# Shaping a minibinder for a ChsH2 OB-fold domain protein

The target is a ChsH2 C-terminal OB-fold domain-containing protein from Actinomycetes, and the sequence shown may be just one domain of it. Its binding site is a largely hydrophobic surface of β-strands, bordered by loops and exposed backbone groups.

Target sequence: MSEQKVSRLGPWVERPFPPLLPEIVPFWEGLRRHEFRLVKCRRCGACYYPYTVCVRHADIPDFDEMEWAPTSGRGTVFAHLTVHKVVDPAFQPDLPYVLALIELDEGPLFATRIVDCDPQDVRIGRRAAVKYHDVPGQDRTLPFFVLQD

The starting design is a helical minibinder of 80 residues: SRRERIREIVRRAFEALEESGSELDGDEAAFLALVMRLANSDDEDVDPEYVLEVIERIGKQHPAIDGFPELLEEFKKIFS

Predicted starting complex, target first:
Amino acid sequence: MSEQKVSRLGPWVERPFPPLLPEIVPFWEGLRRHEFRLVKCRRCGACYYPYTVCVRHADIPDFDEMEWAPTSGRGTVFAHLTVHKVVDPAFQPDLPYVLALIELDEGPLFATRIVDCDPQDVRIGRRAAVKYHDVPGQDRTLPFFVLQD
Amino acid sequence: SRRERIREIVRRAFEALEESGSELDGDEAAFLALVMRLANSDDEDVDPEYVLEVIERIGKQHPAIDGFPELLEEFKKIFS
Repeated sequence: MSEQKVSRLGPWVERPFPPLLPEIVPFWEGLRRHEFRLVKCRRCGACYYPYTVCVRHADIPDFDEMEWAPTSGRGTVFAHLTVHKVVDPAFQPDLPYVLALIELDEGPLFATRIVDCDPQDVRIGRRAAVKYHDVPGQDRTLPFFVLQD
Repeated sequence: SRRERIREIVRRAFEALEESGSELDGDEAAFLALVMRLANSDDEDVDPEYVLEVIERIGKQHPAIDGFPELLEEFKKIFS
């Protein structure tokens, strides 16, 4: 068939976005600039998502130690699931799609969709990198991932 | 650690859902959203009773998922 069953975005249908909590606004600002930001401990370099103090300074966290920093936007598939049916009509044109947890090279697990592939090619251990999707007609960018190598 | 245990439980939950061939409904989608939040969290903001309620509801709606009772018990241990 000329239409491969690939995990890809269909025509964009309006759908709810996560609320813009003040502590994660810099993450979303980074995405609009095609920059994948994580919150990073200035003392030891540990990265976190979406936001926390550093857990490696176990007894007395220093609240001024955390900063948003650009990071690689790359990782390894930790878990995945191909979704074949959803109840929300806004997501039905995207079916089937791959929902995945990406273990970022910097450490955090990041929940996203893997796009532009045959869902059967998604396997635990595959490399993946961020693909920035600028939502048509809106000032929002979504961080999807694509398989590498 | 608690974080590593949660991550492994989350991976097994994804594997169980994929192996069952279940279609995602609203309860399964809510479960996946919840486990995504948990996977990155030493999160004191997560309500354990809500987490366990969602997991239990999913297990009742998907009795063919062989591993779900064991996953539920492991989550209970994490939050006890």

All structures and binding outcomes here are computer predictions; none comes from an experiment.

The binder's first helix, bearing R7, R11, F14, L17 and E18, lies against the target strand that runs from F78 to V83. In the loop that follows, binder E23 and L24 meet target K85 and V83, while M36 and N40 in the binder's second helix cover target L101, L109 and A111. Each trial makes one or more swaps in the running best, which at first is the starting design.

## Trial 1: R7E, M36F and D42I

With R7E, M36F and D42I, the design is predicted to bind far worse. Binder R7 had rested on target F78 and L109 and hydrogen-bonded to the backbone of G107, whose carbonyl glutamate cannot donate to. Phenylalanine puts a rigid ring where the flexible M36 met target L101 and A111, and isoleucine removes the charge from D42, which only grazed target V55. The variant has no reliable placement on the target, and the three effects cannot be separated.

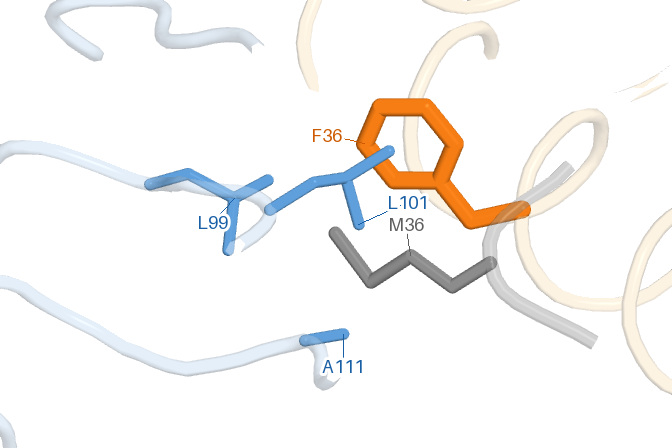
M36F is overlaid on the earlier pose near target L99, L101 and A111, with the old side chain gray, the new one orange and target residues blue. Each close-up shows one of several predicted models, with close polar atoms joined by dashes; the description keeps to bonds found in a majority of the models.

## Trial 2: F14L and E18F

The predicted effect of F14L with E18F is strongly negative, leaving the docking uncertain. Binder F14 had spanned target A79, H80, L81 and L101, a patch that the smaller leucine may fill poorly. Binder E18 had leaned on target L81 and hydrogen-bonded to the backbone of T82, a bond that a phenyl ring cannot make. Either loss could matter, and the starting design stays.

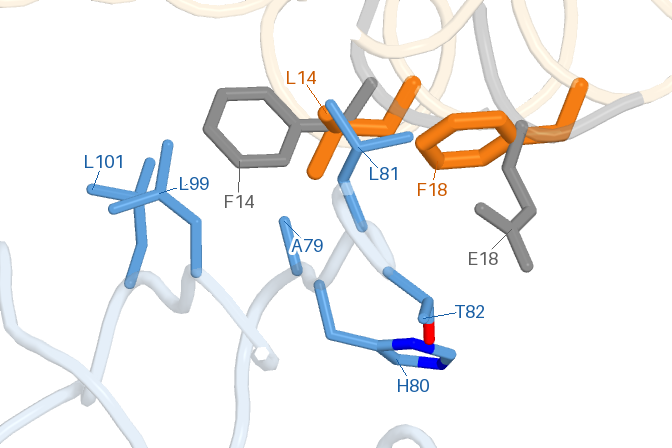
F14L and E18F are overlaid on the earlier pose beside target A79 to T82, L99 and L101.

## Trial 3: S41G

S41G leaves predicted binding about the same and is not kept. Binder S41, in a loop, had no lasting contact, and glycine merely brushes target V55. Binder M36 trades target L101 for Y49, and binder N40 gains a hydrogen bond to the Y49 backbone, so the small gains and losses may cancel.

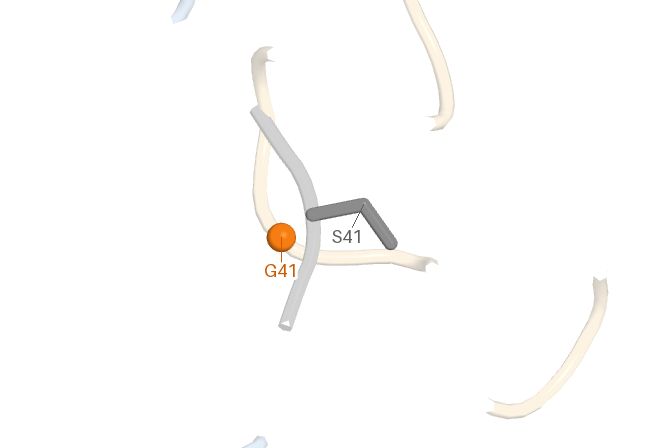
S41G is shown with the old binder overlaid on the new pose and no target residue close enough to draw.

## Trial 4: V10H, L17I and E18D

Together, V10H, L17I and E18D are predicted to boost binding, and this design becomes the running best. Binder V10 hardly reached target L101, whereas the larger histidine packs against it. I17 and D18 both retain contact with target L81, and D18 keeps the hydrogen bond to the T82 backbone. The binder also shifts on the target, perhaps seating more closely with the shorter acid, but no single swap can take the credit.

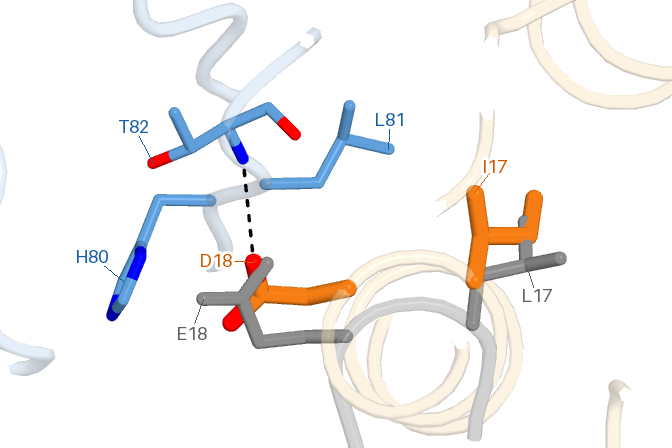
E18D and L17I are shown beside target H80, L81 and T82.

## Trial 5: R11L, D18L and L24P

Combining R11L, D18L and L24P is expected to hurt greatly, and no dependable pose remains. Binder R11 had lain across target F78, A79 and I124, while D18 held the backbone of target T82. Leucine could offer similar hydrophobic packing but no side-chain hydrogen bond. At binder position 24, which touched target V83, proline restricts the loop and removes a backbone NH. Each is a plausible cause, and none is carried forward.

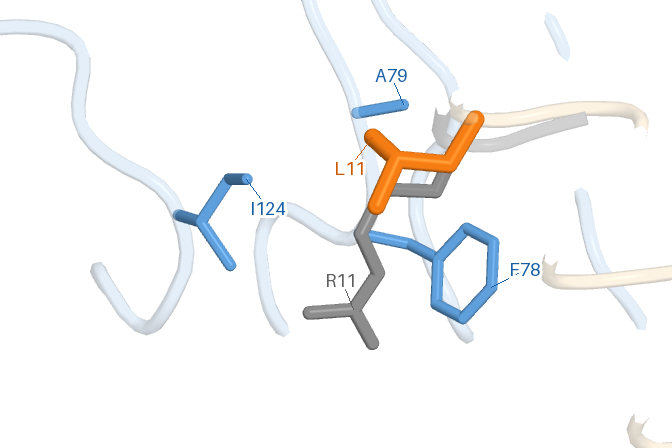
R11L is shown near target F78, A79 and I124.

## Trial 6: D18E and E23L

D18E with E23L is predicted to diminish binding sharply, with no convincing arrangement of the complex. Binder E23 had formed a salt bridge with target K85, which leucine cannot keep. D18E restores the glutamate that reached target L81 and T82 in the starting design. Suspicion therefore leans toward E23L, although the longer acid might no longer suit the shifted pose. Both swaps are dropped.

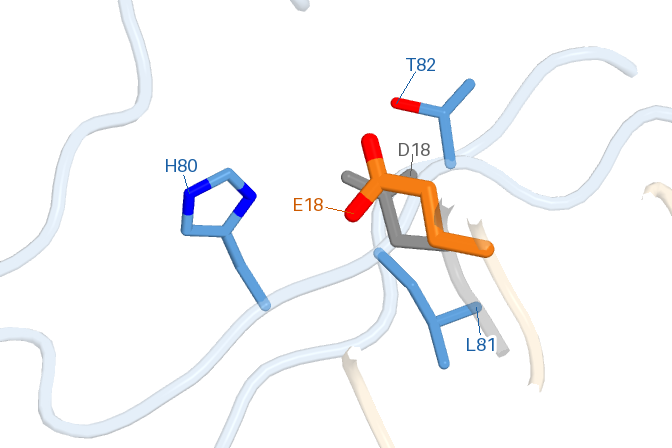
D18E is shown beside target H80, L81 and T82.

## Trial 7: R7I and M36V

The variant carrying R7I and M36V is predicted to bind much worse and cannot be placed with confidence. In the running best, binder R7 packs on target F78 and L109, bonds to the G107 backbone and forms a salt bridge with E103. Isoleucine offers only the hydrophobic part of that role. Valine also shortens binder M36, which reached target L101, L109, F110 and A111, so this trial leaves the cause open.

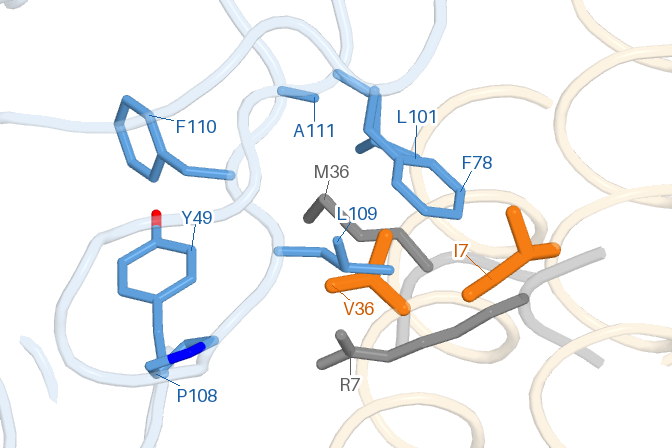
R7I and M36V are shown among target residues including F78, L101, L109, F110 and A111.

## Trial 8: Y50R

Y50R alone has a strongly negative predicted effect and is discarded. Binder Y50 sits in the third helix and had no stable contact with the target, so the interface does not explain why the docking becomes uncertain. The aromatic ring may support the binder's own fold.

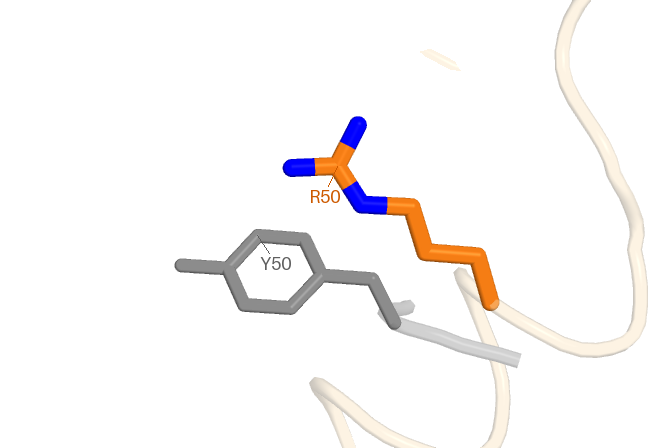
Y50R is overlaid on the earlier pose, with no target residue close enough to draw.

## Trial 9: R3K, N40Q and S41R

R3K, N40Q and S41R are together expected to hurt badly, yielding no trustworthy pose. Of the original residues, only binder N40 engaged the target, packing on P108 and L109 and hydrogen-bonding to the backbones of Y49 and L109. Glutamine carries the same amide one carbon farther out and may overshoot these partners, though the other swaps could contribute. The running best is unchanged.

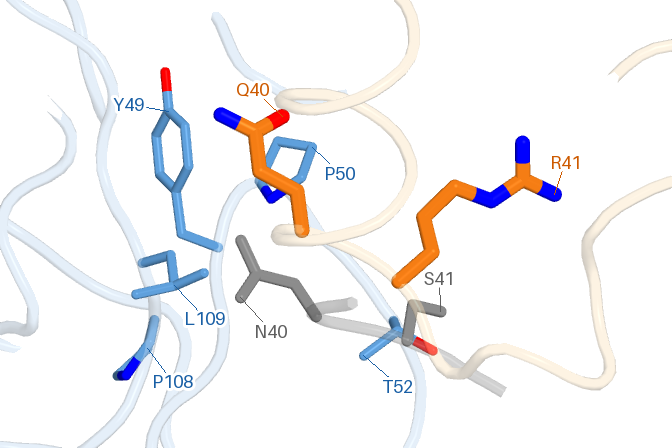
N40Q and S41R are overlaid on the earlier pose near target Y49, P50, T52, P108 and L109.

## Trial 10: D42I

On its own, D42I is predicted to diminish binding severely, and the complex loses its well-defined pose. Binder D42 packs against target V55, so a hydrophobic replacement might look suitable. However, aspartate often stabilizes turns and helix ends, and the branched isoleucine may distort this loop. D42 stays, and the result suggests that this swap also contributed in trial 1.

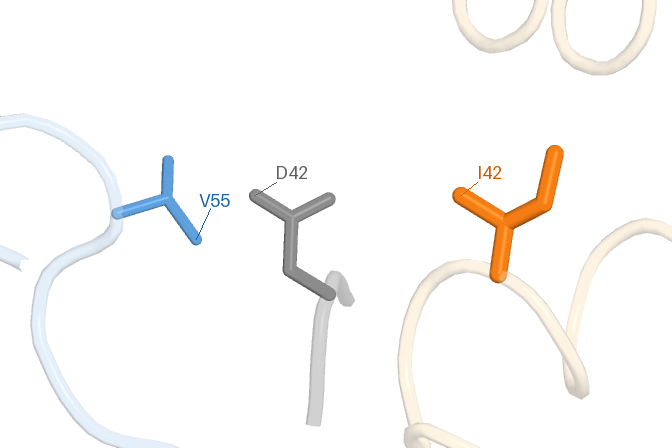
D42I is overlaid on the earlier pose next to target V55.

## Trial 11: E28I and M36T

The pair E28I and M36T is expected to help, giving a new running best. Binder position 28 makes no lasting target contact before or after. Threonine only grazes target L101, L109 and A111, where methionine had packed, and binder R7 loses its bond to the target G107 backbone.

The gains appear in the binder's loop, where E23 now packs on target V86 and V87, and L24 forms a backbone hydrogen bond with target K85. A smaller residue at 36 may let the loop settle closer, or I28 may steady the binder internally. Since position 36 tolerates a small branched residue here, R7I becomes the likelier cause in trial 7.

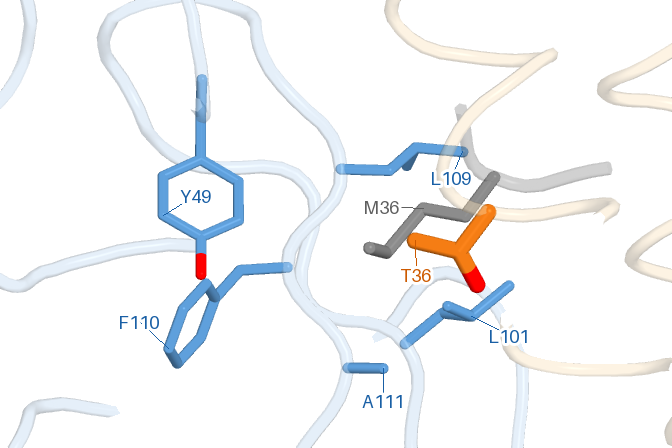
M36T is shown near target Y49, L101, L109, F110 and A111.

## Trial 12: L24I

L24I has a positive predicted effect and joins the running best. Like leucine, the isoleucine packs on target V83 and V86 while its backbone hydrogen-bonds with those of K85 and V87. Elsewhere, binder R7 regains the target G107 backbone and binder T36 settles against target L101. Isoleucine favors an extended backbone, so it may stabilize this strand-like pairing.

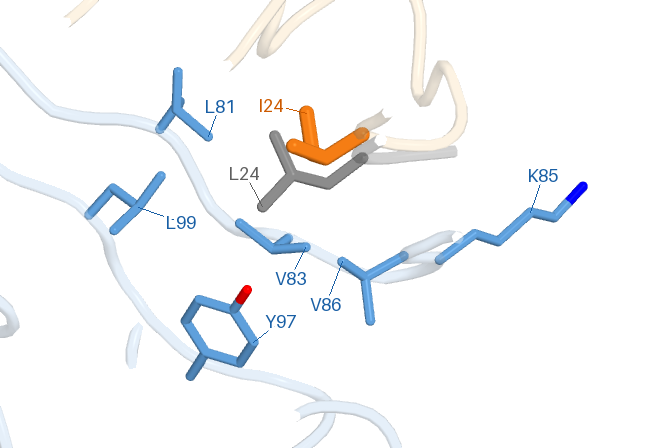
L24I is shown among target L81, V83, K85, V86, Y97 and L99.

## Trial 13: E15M

E15M makes essentially no difference to predicted binding and is not adopted. Binder E15 only skimmed target I124, and methionine finds no regular partner. This side of the first helix probably lies too far from the target for added hydrophobicity to count.

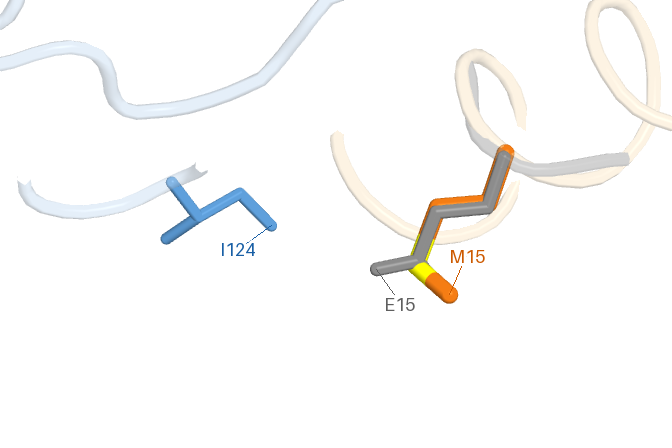
E15M is shown near target I124.

## Trial 14: Q61K

With Q61K the design is predicted to bind worse, so glutamine stays. Neither residue at this position in the binder's third helix has a steady hold on the target, and binder T36 even gains contact with target L109. The contacts do not account for the decline, which may be an indirect effect of the added charge.

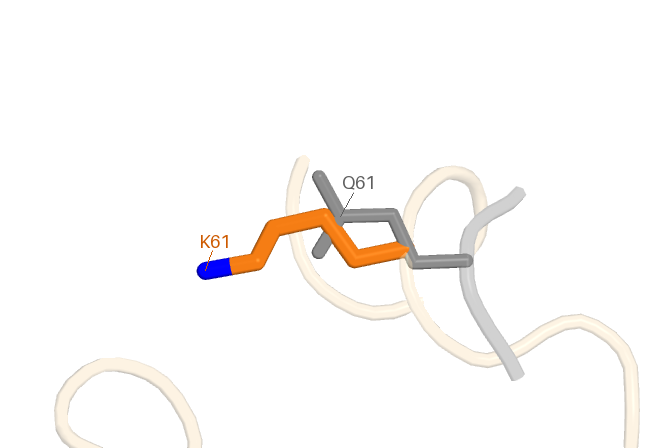
Q61K is shown with no target residue close enough to draw.

## Trial 15: R7L, F14M and E23D

R7L, F14M and E23D are jointly predicted to diminish binding greatly and are not kept. Binder L7 still packs on target F78 and L109 but lacks arginine's bonds to E103 and G107. Binder M14 retains target A79, H80 and L81 while losing L99, A100 and L101, suggesting that the aromatic ring is what bridges the two strands.

Binder D23 forms a salt bridge with target K85 but no longer reaches V86 or V87. Its neighbor I24 gains target L81 yet loses its backbone pairing with K85 and V87. Charge alone thus seems insufficient at position 23, although the blame cannot be divided among the swaps.

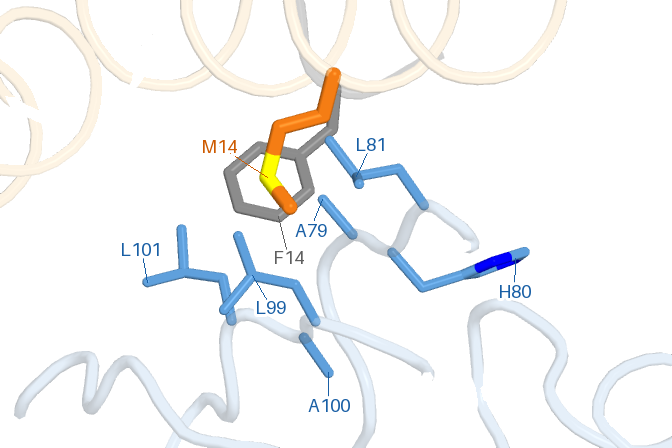
F14M is shown beside target A79 to L81 and L99 to L101.

## Trial 16: R7Y, I17V and E23V

The predicted effect of R7Y, I17V and E23V is heavily negative, and no credible pose emerges. Tyrosine cannot reproduce binder R7's salt bridge with target E103. Valine trims binder I17 where it meets target L81, and shortens E23, which lay along target K85, V86 and V87. Any of these could loosen the fit.

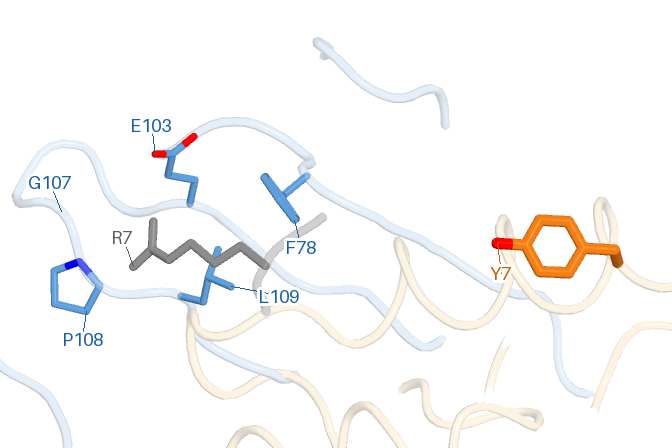
R7Y is overlaid on the earlier pose near target F78, E103, G107, P108 and L109.

## What the predictions favor

The best design overall comes from trial 12 and carries V10H, L17I, E18D, L24I, E28I and M36T. It is predicted to bind far better than the starting design, with a confidently modelled interface.

Final sequence: SRRERIREIHRRAFEAIDESGSEIDGDIAAFLALVTRLANSDDEDVDPEYVLEVIERIGKQHPAIDGFPELLEEFKKIFS

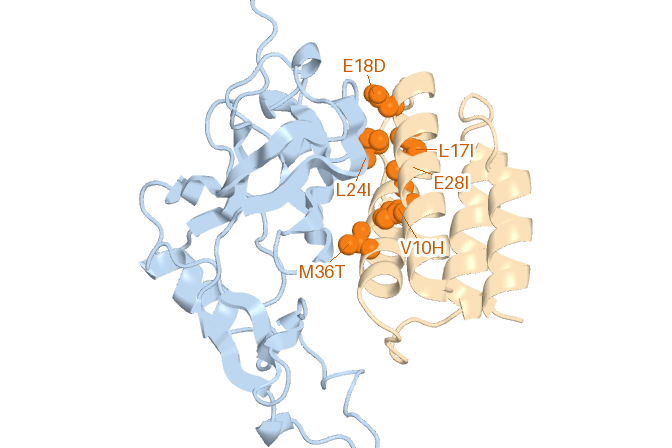
The final complex shows the target in pale blue and the binder in pale orange, with side chains that differ from the start as orange spheres.

The predictions favor a hydrophobic center on the binder: aromatic F14 across target A79 to L81 and L99 to L101, I17 on target L81, and H10 and the small T36 on target L101. Around it, they favor residues that both pack and make polar bonds. Binder R7 serves target E103 and G107, R11 the F78 backbone, D18 the T82 backbone and N40 the L109 backbone. The binder's loop does best with the long E23 along target K85 to V87, branched I24 pairing with that backbone, and D25 against target V87.

The predictions discourage making these polar residues hydrophobic, shrinking binder F14 or putting proline at 24, though that evidence comes from combined swaps. Single swaps argue directly against D42I, Y50R and Q61K, so even binder residues at or beyond the edge of the interface call for care.